# Designing a minibinder against a Tc1-like transposase domain

The target was a bacterial Tc1-like transposase DDE domain-containing protein.

Target sequence: MLEEKIPENISLEDVEIWFQDEARVGQRGTVARMWAEKGTRPRIVRQQQFESAYIFGAVCPARDFGVGLILPYSNTESMLIHLKHISASIPKGKHAAIIMDRASWHTTKNIKKFLNITIIHLPAASPELNPTEQIWQHLRRRELSNRCFKDYMEILDVCAIAWNNFIHEKGAIKNLCTRKWACEF

Starting binder: SDDDDVKMEVEVNKRDDGSSYINVYFVDKDGNVIFGFILPLDVNDPDFRKRRIDLLKAILPLLRKEADKRGNEQLKKAADKLEKFIKELEQ

Structure prediction before any mutation:
């Protein structure tokens, strides 16, 4: 199945398996009320919009390597920026087979712009094949455990710290994200 | 009252292992973040300057599209500041 998607001119020994996903972090901004501590009268705090940041993350377990971007939106343009960033991080002579969850992202019609990337979508309801949920749970147990962020700047800062702490821990990506089914490449 | 009601801030963060990342924020006069993103770029990479410019250029259309979609004047000003910053980097 994976071999069918790889261009025929690419030697399979030059293929790296990557896993990609994005996670939304933050709170939805709403009109909110909160009580003033003293004086017994409620103080109305209005927050006109919910602000979230998106961690776009991709990992190559074989090299214990990962890259990520923290962007304010999850849309086609954000994904293309992420793919460009991944493409630039692939060693010369290597080709990335990037495994994506079909439910999280559907169409990258401009994928032909990245000659060193092949996108492979997992079948629906196959979450055990993509380790990225374990990445997000790992981050949520650590830096992202506090779900009440002060403001958007704090969301960005904590996301950056959490992601960069993970990808720079020696062995973390390899230990958490290696999957036997993908190693047969 | 002027073009300074949106401020662009760039912060380089270095880690103990030698890796780095760049925070880019656009804030209003009250300090609220209008738009922001993180670039995982190594300042010691020989290609650092080119990679920074390339990523910023890729992000600019995203910011402009969202500004137009939302009819948001502050996002439009943020995009203008980003574009000016890119041009300065190319000099």
């Amino acid at each position: 199945m994976l071999e069918e998607k790889i261009p025929e001119n690419i030697s399979l020994e030059d293929v790296e398996i990557w896993f990609q996903d994005e996670a939304r972090v933050g709170q939805r901004g709403t009109v909110a009320r909160m009580w003033a501590e003293k004086g017994t009268r409620p103080r109305i705090v209005r927050q006109q919009q919910f602000e979230s940041a998106y961690i776009f993350g991709a990992v190559c377990p074989a090299r214990d390597f990962g890259v990520g971007l923290i962007l304010p939106y999850s849309n086609t343009e954000s994904m293309l920026i992420h793919l460009k960033h991944i493409s630039a991080s692939i060693p010369k002579g290597k080709h990335a087979a990037i495994i994506m969850d079909r439910a999280s992202w559907h169409t990258t019609k401009n994928i032909k712009k990245f000659l060193n990337i092949t996108i492979i979508h997992l079948p629906a309801a196959s979450p055990e094949l993509n380790p990225t949920e374990q990445i997000w749970q790992h981050l949520r147990r650590r830096e992202l455990s506090n779900r009440c962020f002060k403001d958007y700047m704090e969301i960005l800062d904590v996301c950056a710290i959490a992601w960069n702490n993970f990808i720079h821990e020696k062995g973390a990506i390899k230990n958490l994200c290696t999957r036997k089914w993908a190693c047969e490449f | 009252s002027d073009d300074d009601d949106v401020k662009m801030e760039v912060e380089v963060n270095k880690r103990d292992d030698g890796s780095s990342y760049i925070n880019v924020y656009f804030v209003d006069k009250d300090g609220n973040v209008i738009f922001g993103f993180i670039l995982p770029l190594d300042v010691n990479d020989p290609d650092f300057r080119k990679r920074r410019i390339d990523l910023l250029k890729a992000i600019l259309p995203l910011l402009r599209k969202e500004a137009d979609k939302r009819g948001n004047e502050q996002l439009k000003k943020a995009a203008d500041k980003l574009e000016k910053f890119i041009k300065e980097l190319e000099q």

All structures and binding outcomes here were computed predictions, not experimental measurements.

## The binder's third strand and its surroundings

The first candidate, V33→G, left predicted binding about level. In a binder loop, the valine had rested against target Y152 and M153, whereas glycine only grazed M153. That hydrophobic contact apparently contributed little, and the starting binder remained the best design so far.

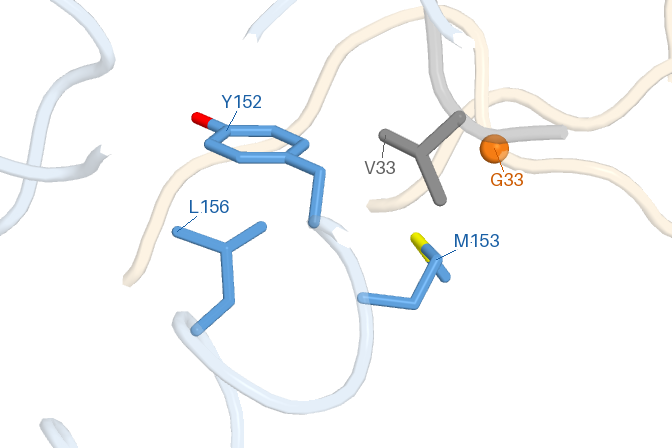
V33→G beside target Y152, M153 and L156, with the old side chain gray, the new residue orange and the target's residues blue. Each close-up shows one of several predicted models, with close polar atoms joined by dashes; the text counts only contacts that most of the models share.

According to the prediction, the F37→Y variant bound worse than the best design so far. The phenylalanine, on the binder's third strand, had lain against target L71. A hydroxyl may be costly in that nonpolar setting, but the variant could not be placed reliably enough to tell.

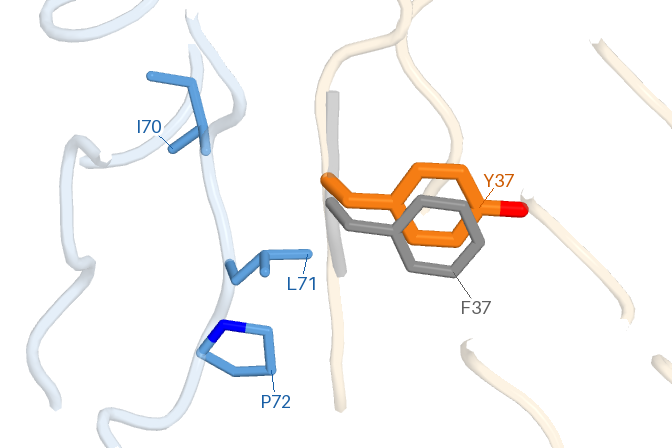
F37→Y laid onto the earlier design's pose, near target I70, L71 and P72.

The binder was next changed by A58→Y/L62→F, and modelled binding suffered. Both original residues, on its first helix, had touched target I81, with L62 also reaching target E77. Two aromatic rings may have crowded this face, though the new complex was too uncertain to show it.

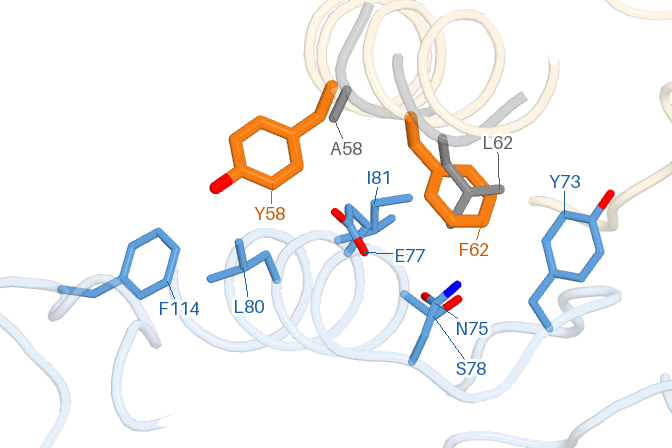
A58→Y/L62→F amid target residues including Y73, E77, S78 and I81.

After F35→E/I59→G/L62→F, the binder was predicted to hold on more loosely. Its F35 had covered target P72 and Y73, while its I59 and L62 had met target I81. No dependable arrangement emerged. Burying a charge, putting glycine in a helix or adding bulk could each have been responsible.

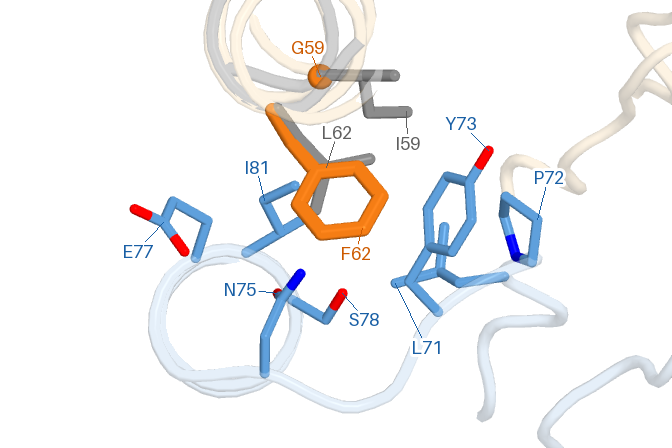
I59→G and L62→F superimposed on the earlier design's pose, near target L71, Y73, E77 and I81.

Relative to the best design so far, L39→R weakened the computed association. This third-strand leucine had only brushed target L69, and the variant's position was unclear, so the contacts did not explain the loss.

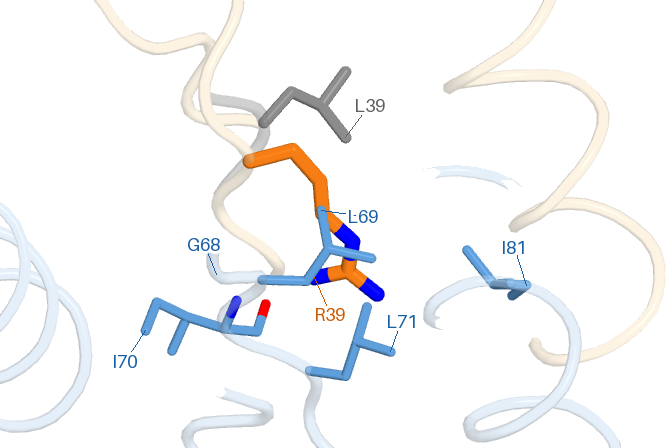
L39→R overlaid on the earlier design's pose, beside target G68 through L71 and I81.

With G36→I in the binder, predicted affinity fell. The glycine, also on the third strand, had lain just within reach of target I70, P72, Y152 and L156. There may have been too little room for a branched side chain, although the model gave no trustworthy geometry.

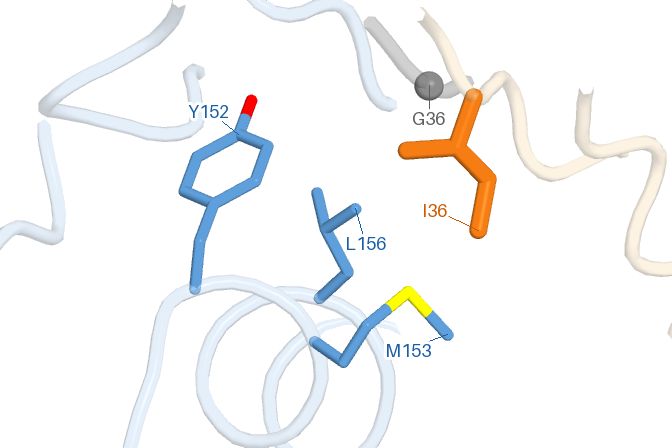
G36→I near target Y152, M153 and L156.

For V33→Y, predicted binding moved neither up nor down appreciably. Tyrosine kept valine's contacts with target Y152 and M153 and added L156, while binder Y25 lost both L156 and its hydrogen bond to target D157. Since glycine had also been tolerated, side-chain size seemed unimportant here. None of the mutations up to this point was kept.

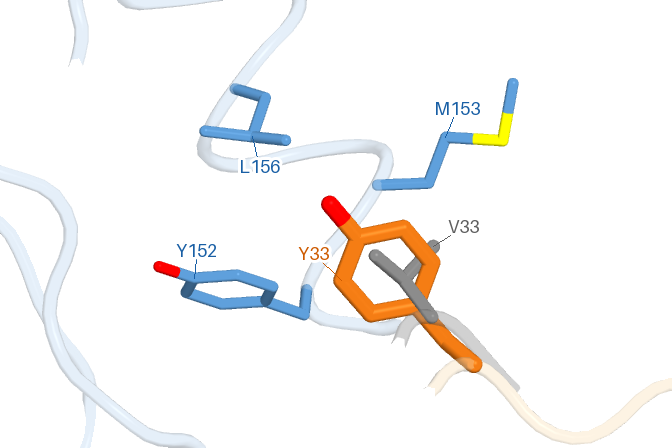
V33→Y alongside target Y152, M153 and L156.

## The binder's first helix and the strand pairing

The A58→L/L63→H/N72→D candidate was predicted to bind better, and it became the best design so far. Binder L58 reached target K84 as well as I81, which alanine had already touched. The other two positions had lacked steady contacts; now H63 skimmed target Y73, and D72, in a loop, hydrogen-bonded to target Q49.

Elsewhere, binder F35 met target F50, the binder's G36 backbone bonded to target Y152, and binder R70 left target Y73 for the backbone of Q49. Binder I59 lost target I81. With so much shifting at once, no single mutation could take the credit.

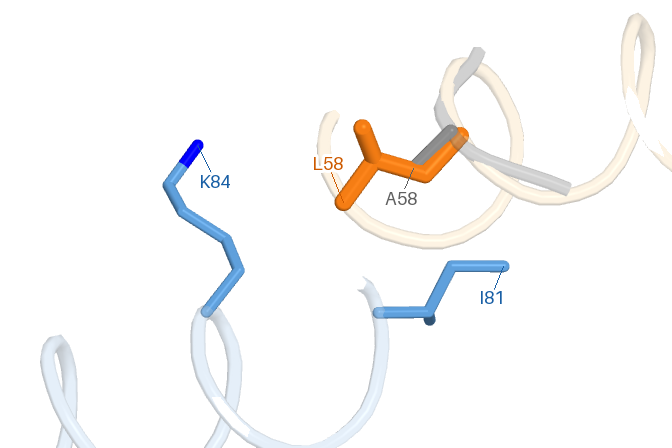
A58→L next to target I81 and K84.

That design was then changed by I38→V/L58→E, and a large enhancement of predicted binding followed. Like isoleucine, binder V38 paired backbone to backbone with target I70 and nestled against I70, L156 and A160. Binder E58 preserved leucine's contacts with target I81 and K84 and added a salt bridge to K84.

Glutamate can lay its methylenes on a hydrophobic surface while its carboxylate meets a lysine. That offered a plausible explanation, although the smaller valine may also have helped. Both mutations were carried forward.

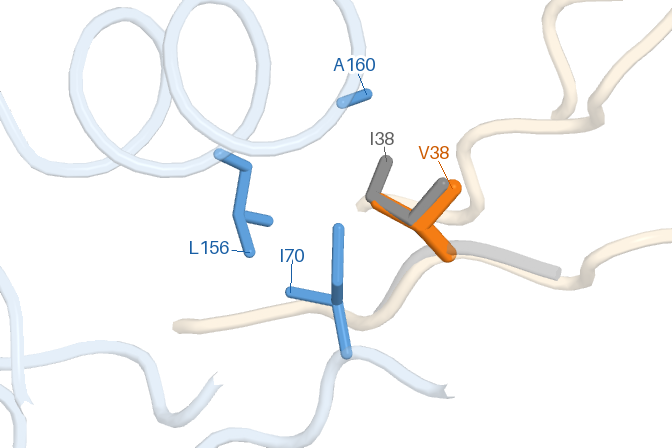
I38→V against target I70, L156 and A160.

## Between the target's strand and helices

After P40→F, the binder was expected to grip more tightly than the best design so far, and the mutation was kept. The third-strand proline had touched target G68 and H85. Phenylalanine spanned the target's strand residues G68, L69 and I70 and its helical A160, W163 and N164, with a backbone hydrogen bond to H85. The ring probably filled a hollow between strand and helix.

Binder S19 and R51 also gained hydrogen bonds to target N164 and the A88 backbone, respectively, while binder R15 withdrew from target N164, N165 and H168.

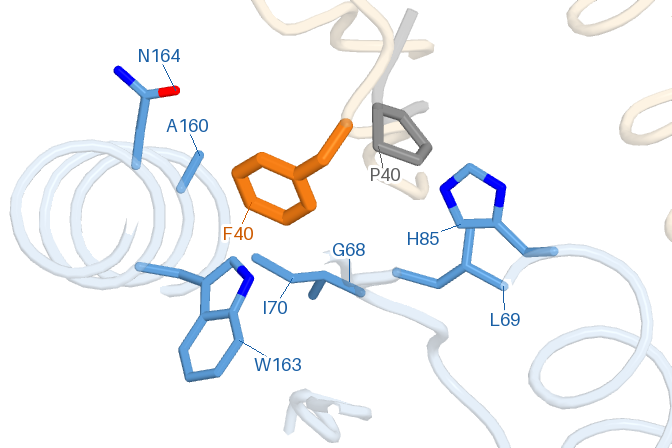
P40→F among target G68, L69, I70, H85, A160, W163 and N164.

Relative to that design, D16→E/I34→V/F85→Y scarcely altered the modelled association and was set aside. Binder positions 16 and 85 had no lasting target contact before or after, and V34 approached target Q49 and F50 as lightly as isoleucine had.

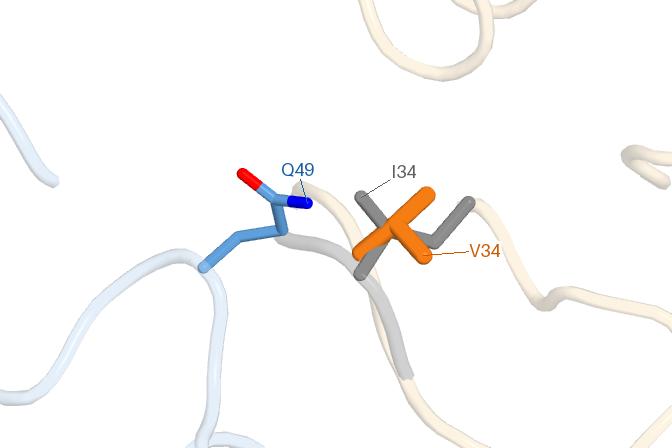
I34→V near target Q49.

When Y21→S/G36→I went into the binder, computed affinity dropped. On the second strand, serine retained tyrosine's contact with target A160 but lost N164. Binder I36 gained contacts with target F50, A53 and L156, yet the glycine's backbone bond to target Y152 disappeared, as did binder F40's bond to target H85. This fitted the earlier suspicion of crowding at position 36, though removing the tyrosine could also have mattered.

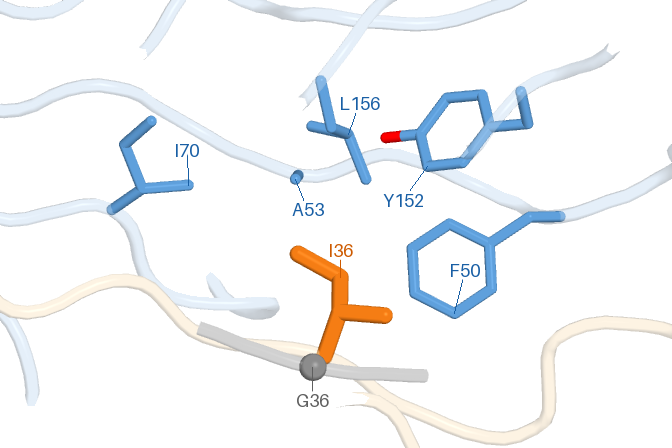
G36→I surrounded by target F50, A53, I70, Y152 and L156.

F40→A sent predicted binding sharply downward. Alanine gave up the ring's broad contact and made only glancing approaches to target G68, H85 and N164. Binder R15 returned to target N164 and N165 without making up the difference, supporting the idea that the hollow needed filling.

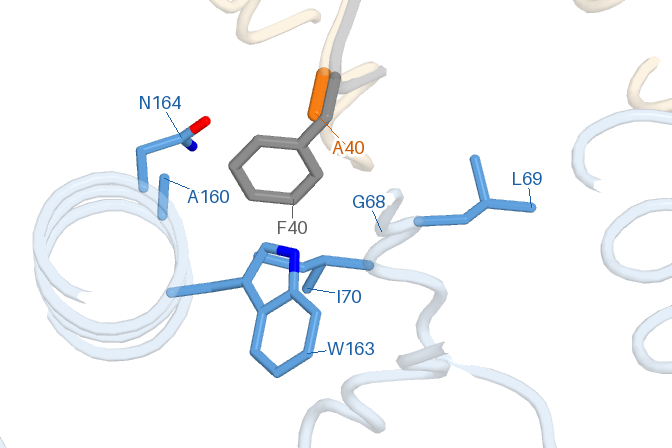
F40→A facing target G68, L69, I70, A160, W163 and N164.

According to the model, F40→T bound worse than the best design so far. Threonine sat against target G68 and hydrogen-bonded to its backbone, to H85 and to N164, but lacked the ring's contacts with target L69, I70, A160 and W163. Polar bonds apparently could not replace that buried surface, so phenylalanine stayed.

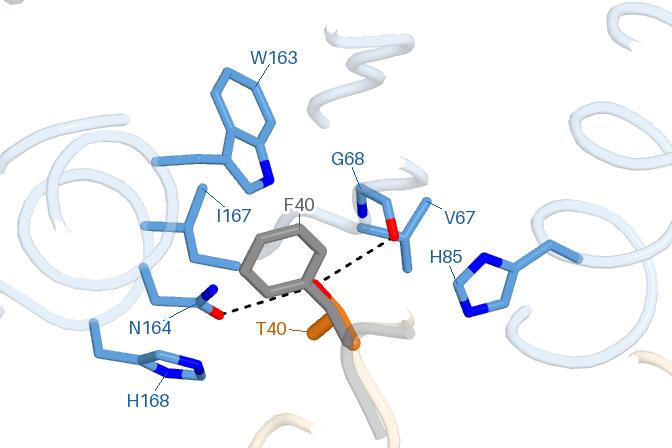
F40→T with target residues including G68, H85, W163 and N164.

## The binder's sheet and helices

The next change was S20→D/F37→S, which severely impaired predicted binding. Binder position 20 stayed at the fringe of target N164, while S37 traded phenylalanine's firm contact with target L71 for faint ones with I70, L71 and P72. Binder F35, I59 and L62 also lost target F50, L71 and S78, respectively. The missing ring may have supported a hydrophobic cluster, but an effect of the aspartate could not be excluded.

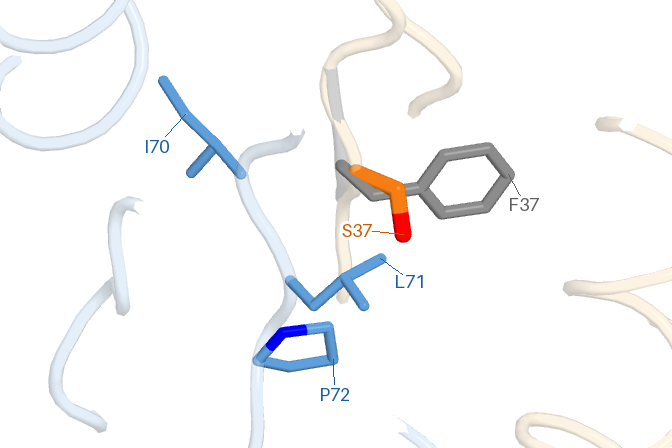
F37→S opposite target I70, L71 and P72.

After R52→L/E88→K, the modelled binder held on about as tightly as the best design so far. Neither position, on the binder's first and second helices respectively, engaged the target consistently before or after, and neither mutation was adopted.

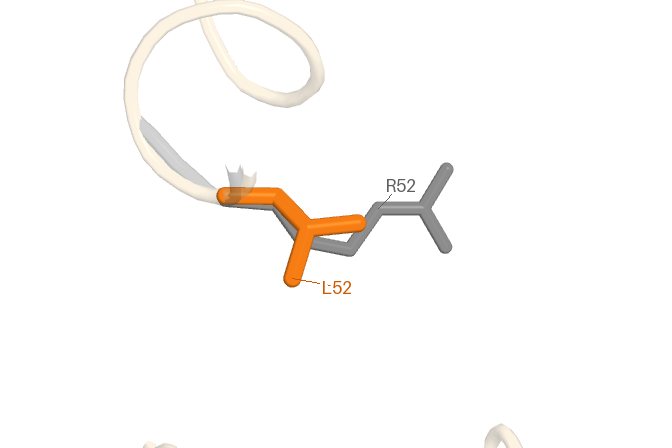
R52→L, with no target residue close enough to draw.

## The whole interface

The best design overall carried I38→V/P40→F/A58→E/L63→H/N72→D and was predicted to bind far better than the start, with a confidently modelled interface.

Final binder: SDDDDVKMEVEVNKRDDGSSYINVYFVDKDGNVIFGFVLFLDVNDPDFRKRRIDLLKEILPLHRKEADKRGDEQLKKAADKLEKFIKELEQ

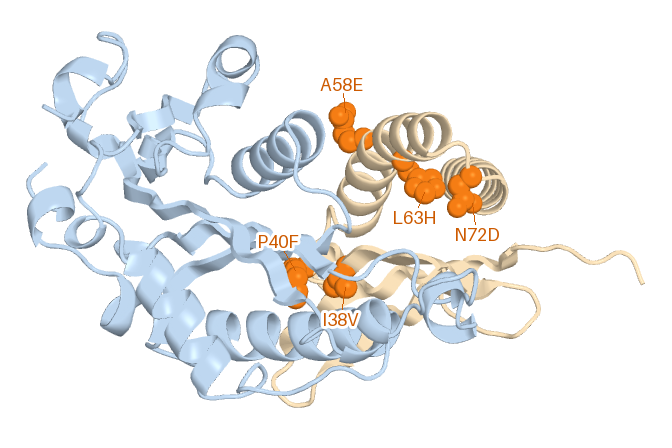
The final complex, with the target pale blue, the binder pale orange and side chains that differ from the start as orange spheres.

The predictions favored a binder strand paired with target I70 through a compact hydrophobic residue at 38, flanked by phenylalanines at 37, against target L71, and at 40, reaching toward target W163. Glycine suited binder position 36. On the neighboring binder strand, Y21 and Y25 covered the target's helix, and N23 and Y25 bonded to target D157, though none was tested alone.

Along the binder's first helix, the favored design kept aliphatic residues at 55, 59 and 62, with E58 and K65 opposite target K84 and E77. Binder H63 and D72 supplied hydrogen bonds to target Y73 and Q49, although their separate worth remained unknown. Binder position 33 tolerated both small and large residues.

The predictions argued against small or polar replacements at binder position 40, tyrosine at 37, isoleucine at 36 and arginine at 39. Less certainly, because the mutations came in combinations, they also disfavored serine at 37 and aromatic bulk at 58 and 62.